Tuning a minibinder against an archaeal DUF3368 protein

The starting design is a 71-residue minibinder that lays a short strand and two helices against its target, a DUF3368 domain-containing protein from Archaea.

Target sequence: MDASVFIAFYTELKMGYLLTSMQKQGYEILIPEYILRNEIKTDLDMLHKAIKKGEIRILPQIRDEDIEELRFRFPFLNRGELEVIWWGKYFKGVSKNYWCVLDDGKARKAAQKLEIEIIGTLGIIETLNELEIISKDERKEICEKLRNKGFRMPKSYQC

Starting binder: NPSEQAANGAGMSVAALRKLFRKALESGDEDRLRRFFRRNRGAARRNLPELLADARRAGVSDERVAELRRQ

Predicted starting complex, target first:
């Protein structure tokens, strides 16, 4: 899970419990160690509590020599985004069911060029509604909250 | 199912994938079905026999599923 998605749910919405509710539906929430150490600066107590409970799993940081091919191919992505995509490429290679959770447009396009399945914050909220964890009205409220807090959405996206 | 969880140690279980697909089938909403395949293209390919079985139980033909996968 990329830092922007974590910040949206845990910091901006205060709704981290929605991500962990998906675990009961057979999802695993995965975060690269690099992102945990270097990109998430707020609400660390909630994150560490979720990790301690086994609700979020940490993926090992990738060695510099192993990430170099992706860095060279996608030089405009930050290290956190490269780590998410590296693990997505790995899971695709071992035939695991997964999503790369990414909101940044360049990172999403890079994953799509590698034929890696992606989802963003809005897609997770849609999935929560499709699983009936949240109502249609709750989905709209959450979406409007994100919009009002400056979360960038496609121009034609309807909350 | 521990063996399914071990096999899917990242992202989602086969059961979770199938639940999402069955919810889309039950909805009768063609856009949800197209969105399911768009978001889960690789997972759907890897688990196609099980998804086809789910679709048949909901009255959706193999040919219709093939069309939805083509987008």
């Amino acid at each position: 899970m990329d830092a922007s998605v974590f910040i949206a749910f845990y910091t901006e919405l205060k709704m981290g419990y929605l991500l962990t509710s998906m675990q009961k539906q057979g999802y695993e929430i995965l975060i690269p160690e690099y992102i945990l150490r270097n990109e998430i600066k707020t609400d660390l107590d909630m994150l560490h509590k979720a990790i301690k409970k086994g609700e979020i799993r940490i993926l090992p940081q990738i060695r510099d020599e192993d990430i170099e091919e992706l860095r060279f191919r996608f030089p405009f992505l930050n290290r956190g985004e490269l780590e998410v995509i590296w693990w997505g490429k790995y899971f695709k290679g071992v035939s695991k069911n997964y999503w790369c959770v990414l909101d940044d447009g360049k990172a999403r396009k890079a994953a799509q060029k590698l034929e890696i399945e992606i989802i963003g914050t809005l897609g997770i909220i849609e999935t929560l509604n499709e699983l009936e964890i949240i109502s249609k009205d709750e989905r709209k409220e959450i979406c409007e909250k994100l919009r009002n807090k400056g979360f960038r959405m496609p121009k034609s996206y309807q909350c | 199912n521990p063996s399914e969880q071990a096999a899917n140690g990242a992202g989602m279980s086969v059961a979770a994938l199938r639940k999402l697909f069955r919810k889309a089938l039950e909805s009768g909403d063609e856009d949800r079905l197209r969105r399911f395949f768009r978001r889960n293209r690789g997972a759907a390919r890897r688990n196609l026999p099980e998804l086809l079985a789910d679709a048949r139980r909901a009255g959706v033909s193999d040919e219709r599923v093939a069309e939805l996968r083509r987008q």

The binder's strand makes backbone hydrogen bonds with target E28 and N97. Its first helix rests L20 on target T127 and L131, while its second offers R35 and R39 to the target's acidic E130 and E126. Every structure and effect here is predicted, and none comes from a binding measurement. Each mutant is built on and compared with the template, meaning the best design so far, and replacements always refer to the binder.

Q: What does G9E do in the strand?

A: Predicted affinity is about the same, so the template stays. Glycine only grazes target E28, L30 and R57, and the mutant cannot be placed reliably enough to say what glutamate does.

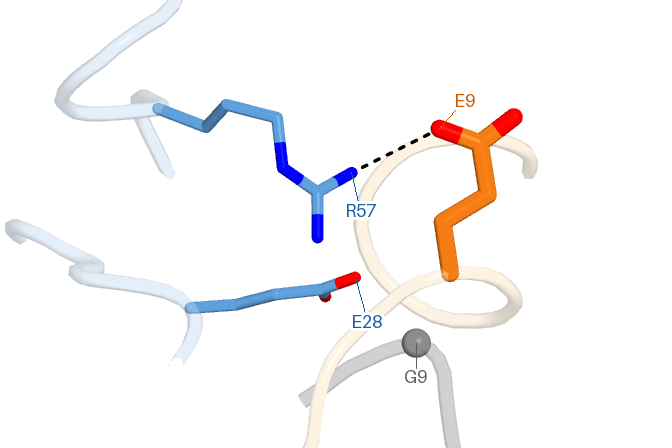
G9E near target E28 and R57, with the old side chain gray, the new one orange and target residues blue. In every panel, a dashed line is a polar contact in that particular model; some don't hold up in repeat predictions, and the text doesn't count them.

Q: What about V14T, in the first helix?

A: Predicted affinity is far higher, and this becomes the template. Valine and threonine both just brush target N97, so local contacts don't explain the gain. The binder shifts, losing hydrogen bonds from A10 and S13 while N8 and G9 pair with the backbone of target V101 and L30. That strand pairing may be what helps.

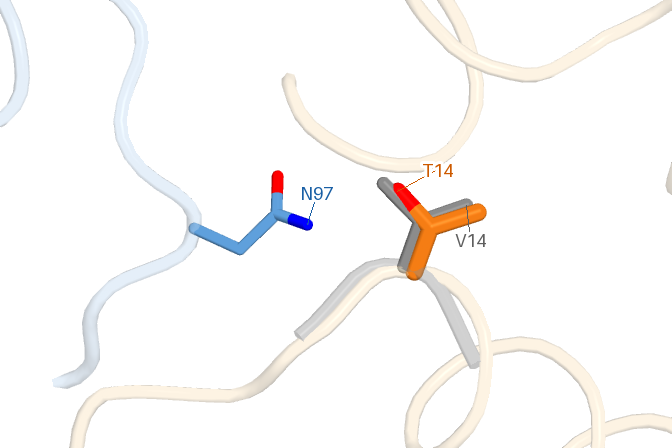
V14T beside target N97.

Q: How does A10F fare in the strand?

A: It is expected to be a stronger binder and is carried forward. Alanine offers only a backbone bond to target W99. Phenylalanine keeps it and nestles against target M22, Y27, W99, V101 and I124, probably helping by burying this hydrophobic patch.

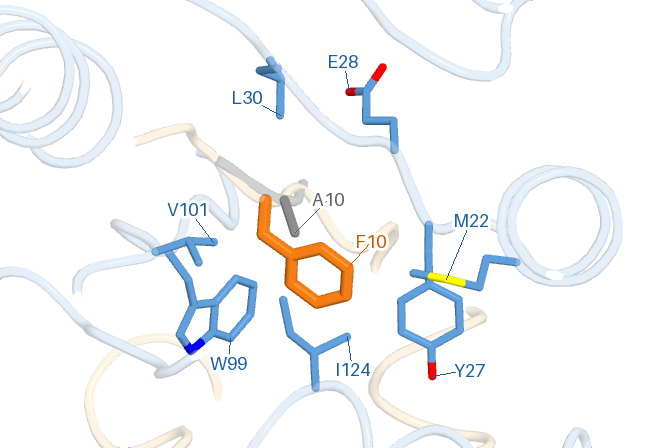
A10F among target M22, Y27, W99, V101 and I124.

Q: What happens with A6N, in the loop before the strand?

A: Predicted affinity is lower, and alanine stays. It skims target A3 and S4, whereas asparagine leans on target E39. Binder N8 also trades its packing on target V101 for I31, suggesting a disturbance at the start of the strand.

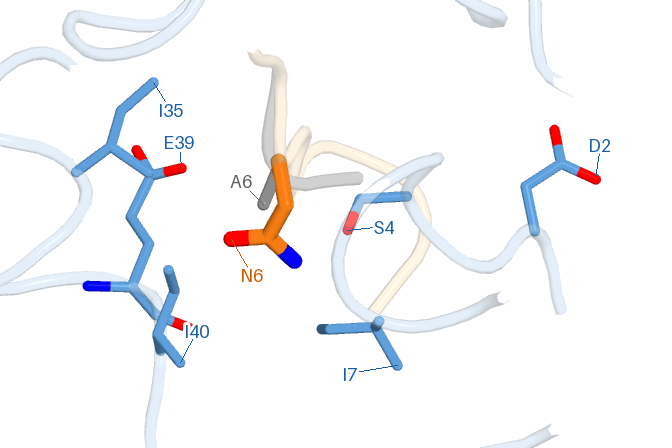
A6N with target S4 and E39.

Q: And R46Q, in the second helix?

A: This mutant is expected to be a far weaker binder and is dropped. Glutamine still meets target S95 but loses arginine's hydrogen bond to target N97. The binder also shifts, gaining bonds elsewhere but breaking the one from A43 to target E117, so the cost may lie in the wider rearrangement.

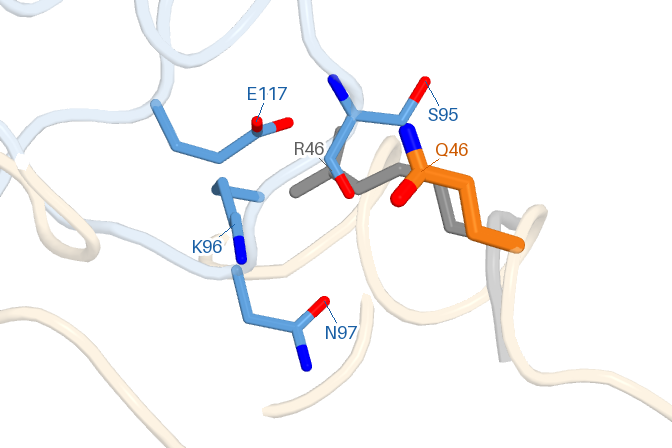
R46Q near target S95, N97 and E117.

Q: What comes of G11L/M12Y/N40T?

A: Predicted affinity is higher, and all three replacements enter the template. Leucine keeps glycine's backbone bond and adds packing against target E28, L30, F91, K96 and Y98. Tyrosine extends methionine's packing on target Y27 and W99 to N97 and Y98. In the second helix, threonine gives up asparagine's hydrogen bond to target W99. Fuller strand packing is a plausible cause, though no single replacement can take the credit.

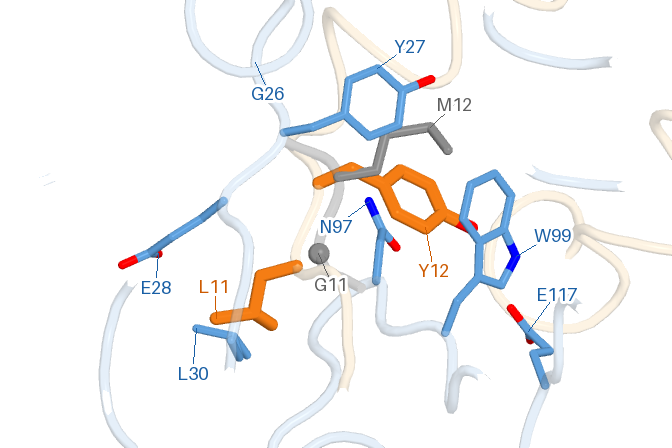
G11L/M12Y with target Y27, E28, L30, N97 and W99.

Q: How does the first helix take L20K?

A: Predicted affinity is lower, so leucine remains. It rests on target L131, while lysine reaches target W99 and T127 and forms a salt bridge with E130. That bridge may not repay the cost of bringing a charge onto a partly nonpolar surface.

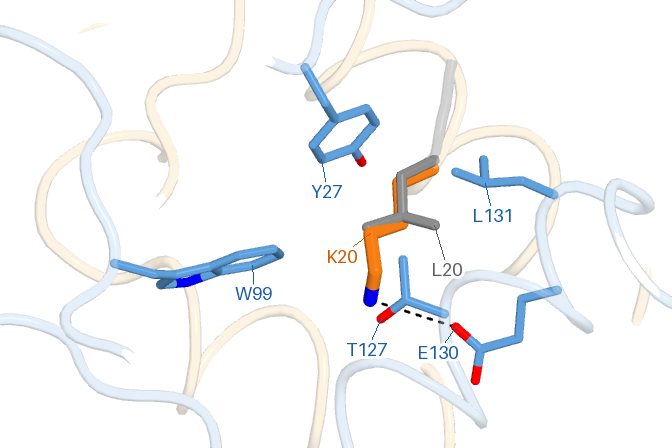
L20K among target W99, T127, E130 and L131.

Q: What does Y12E do in the strand?

A: A far weaker binder is expected, and tyrosine stays. Glutamate keeps the backbone bonds to target N97 and even hydrogen-bonds to target Y27 and W99, but loses the packing on N97 and Y98. Drawing a carboxylate out of water against these rings is probably costly.

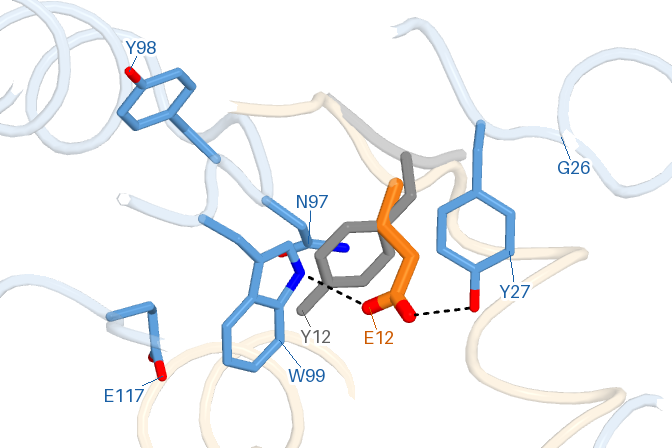
Y12E beside target Y27, N97, Y98 and W99.

Q: What about E4D, near the N-terminus?

A: Predicted affinity barely moves, and the template is kept. Glutamate sits near the like charge of target E39, while aspartate just skims target M1. Leaving that repulsion behind brings no evident benefit.

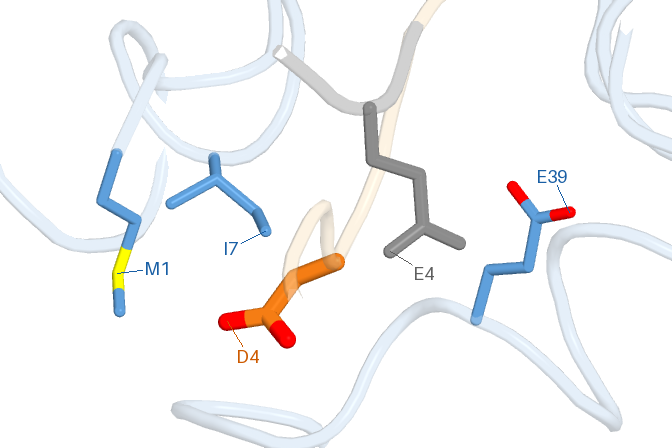
E4D near target M1 and E39, with the old binder overlaid on the new pose.

Q: How does Y12N fare?

A: Predicted affinity is far lower, and the mutant is set aside. Of tyrosine's contacts, asparagine retains only target Y27, losing even the backbone bonds to N97. A small polar amide seems a poor match for this aromatic surface.

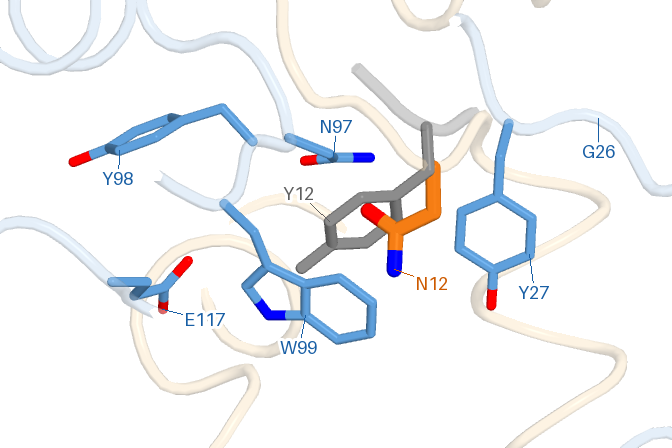
Y12N with target Y27, N97, Y98 and W99.

Q: What follows from R41K, in the second helix?

A: Predicted affinity is essentially unchanged, so arginine stays. It lies at the fringe of target E117, and the lysine mutant adds a backbone hydrogen bond there to little apparent effect.

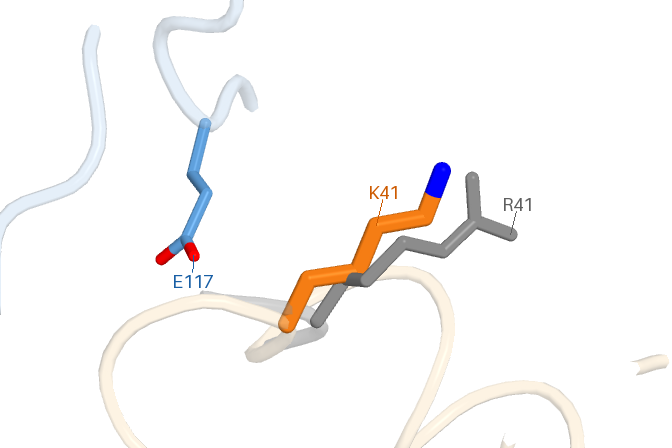
R41K beside target E117.

Q: What about Q5I/R32K/R46A?

A: The mutant is expected to bind about as well and is not adopted. Where glutamine makes only glancing contacts, isoleucine pairs with the backbone of target I7 and packs against I7 and L47. In the second helix, lysine loosens the contact with target E130, and alanine abandons the target's S95 to N97 loop. Gains may offset losses, but R46 is evidently dispensable in this setting.

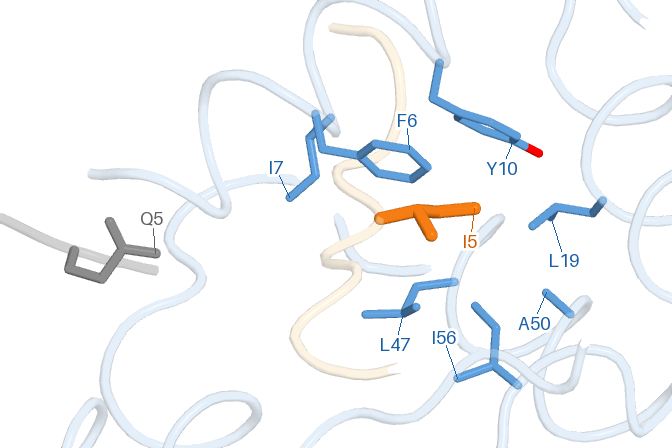
Q5I near target I7 and L47, with the old binder overlaid on the new pose.

Q: What does K23R do in the first helix?

A: Predicted affinity holds level, and lysine is kept. Either residue forms a salt bridge with target E132. Arginine adds a hydrogen bond to the backbone of target E130, but the shared positive charge seems sufficient.

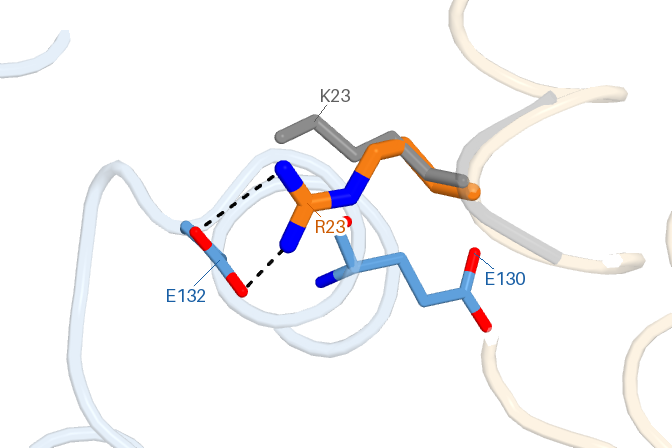
K23R with target E130 and E132.

Q: How does E4L/L11V/R35G compare?

A: Predicted affinity is similar, leaving the template as it is. L4 removes the charge near target E39 but makes little contact. Valine retains leucine's packing on target L30, F91 and Y98, though not E28 or K96. Glycine loses the salt bridge to target E130, but binder R32 forms one, perhaps compensating.

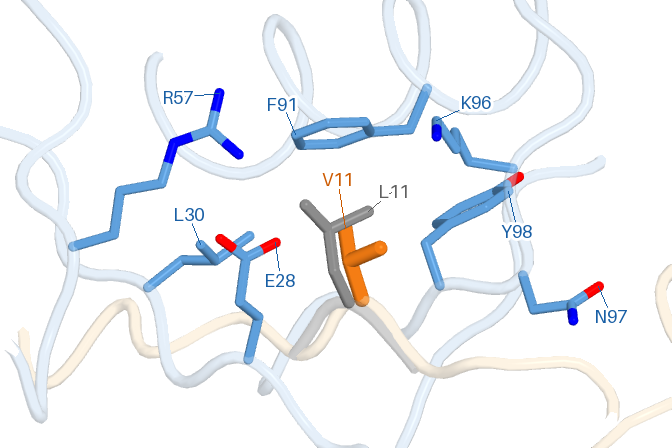
L11V among target L30, F91 and Y98.

Q: What happens with E4Q/F10A/Y12R?

A: It is expected to be a far weaker binder and is discarded. Glutamine drops the charge near target E39 and finds no lasting partner. Alanine keeps the backbone bond but loses all of phenylalanine's packing. Arginine gains a salt bridge to target E117 while placing a charge against Y27 and W99. Earlier mutants make both strand replacements suspects, but their effects can't be separated.

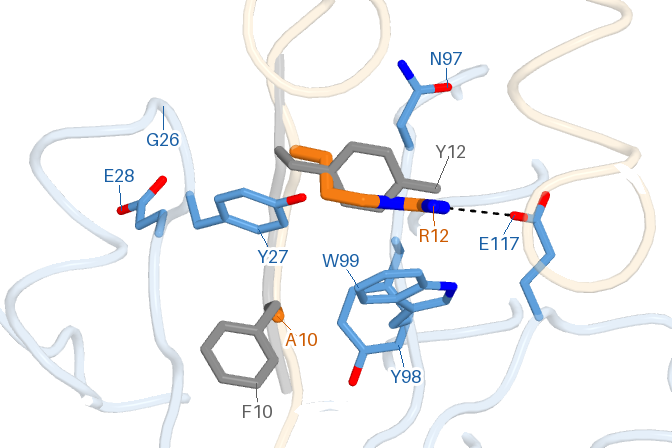
F10A/Y12R with target Y27, N97, W99 and E117.

Q: And Y12A?

A: Predicted affinity is about the same, and tyrosine remains. Alanine loses the packing on target N97 and Y98 but still touches Y27 and W99 and keeps the backbone bonds to N97. The trouble with glutamate and asparagine therefore looks more like polarity than lost bulk.

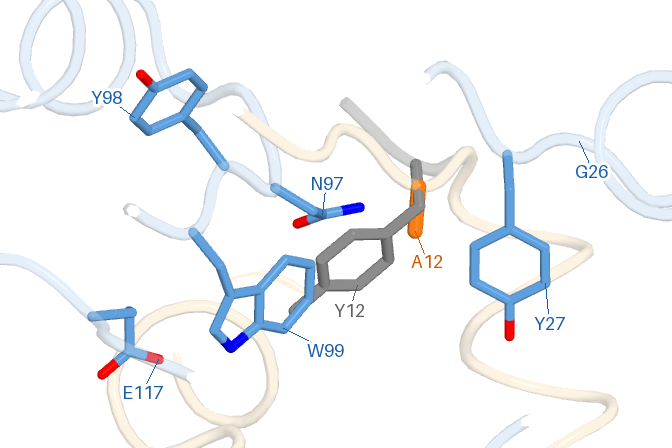
Y12A beside target Y27, N97 and W99.

Q: What does A6N do on the present template?

A: This time predicted affinity is higher, and the replacement is kept. Alanine only brushes target S4 and V5, whereas asparagine pairs with the backbone of S4 and lies against target I7 and I35. Binder Q5 and A7 gain contacts with target N78 and E81. The replacements adopted since the earlier attempt may let this loop settle differently.

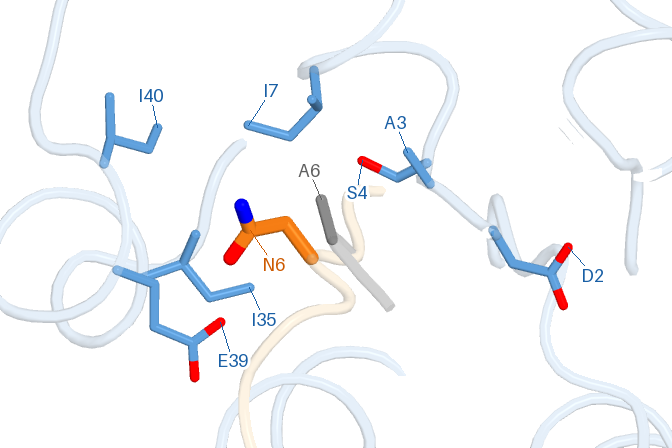
A6N with target S4, I7 and I35.

Q: What comes of N6A/L11I/Y12R?

A: Predicted affinity is far lower, so the template stands. The original residues contact target I7, L30 and W99, among others, but the mutant has no dependable modelled position, so contacts cannot assign the blame.

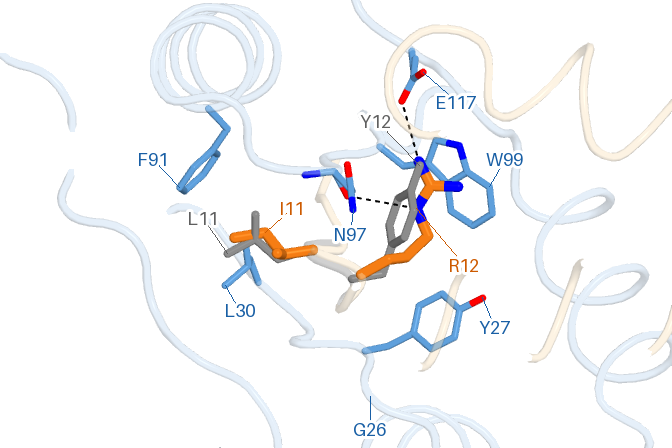
L11I/Y12R near target Y27, L30, F91 and W99.

Q: How does L11W/Y12N/R46D fare?

A: A far weaker binder is expected, and it is not kept. The replaced residues meet target F91, W99 and S95, among others, and the mutant's placement is too uncertain to interpret. Y12N was very costly alone, so this says little about the other two.

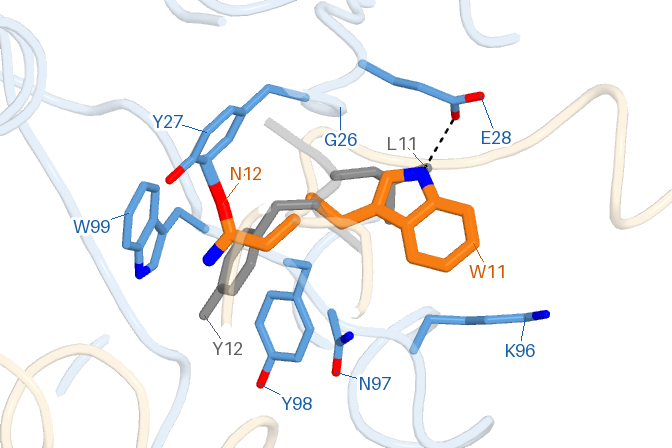
L11W/Y12N near target Y27, E28, Y98 and W99.

The best design overall carries A6N/A10F/G11L/M12Y/V14T/N40T, and its predicted affinity is far higher than the start's, with a confidently modelled interface.

Final binder: NPSEQNANGFLYSTAALRKLFRKALESGDEDRLRRFFRRTRGAARRNLPELLADARRAGVSDERVAELRRQ

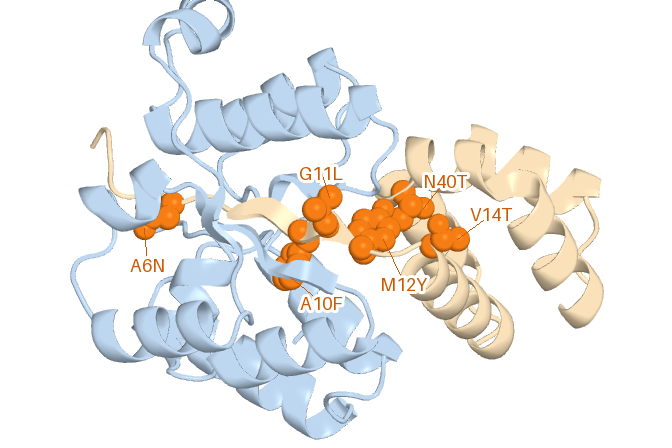
The final complex, with the target pale blue, the binder pale orange and side chains that differ from the start as orange spheres.

The predictions favor a binder whose strand, positions 8 to 12, pairs with target E28 and L30 on one side and N97, W99 and V101 on the other. Position 10 does best with phenylalanine filling the patch around target M22 and I124. Position 11 suits an aliphatic side chain against target L30, F91 and Y98, though leucine and valine were only tried in combinations. Position 12 accepts tyrosine or alanine. Threonine is strongly favored over valine at 14 for unclear reasons, and asparagine at 6 helps only on the later template, where it reaches target S4 and I7.

In the helices, the favored design keeps leucine at 20 against target L131 and positive charges at 23, 32, 35 and 39 facing target E126, E130 and E132, apparently with some redundancy. Arginine at 46 is the safer choice, although alanine is tolerated alongside other replacements. The predictions argue against glutamine at 46, lysine at 20, and charged or small polar side chains at 12, even when they offer a new hydrogen bond or salt bridge.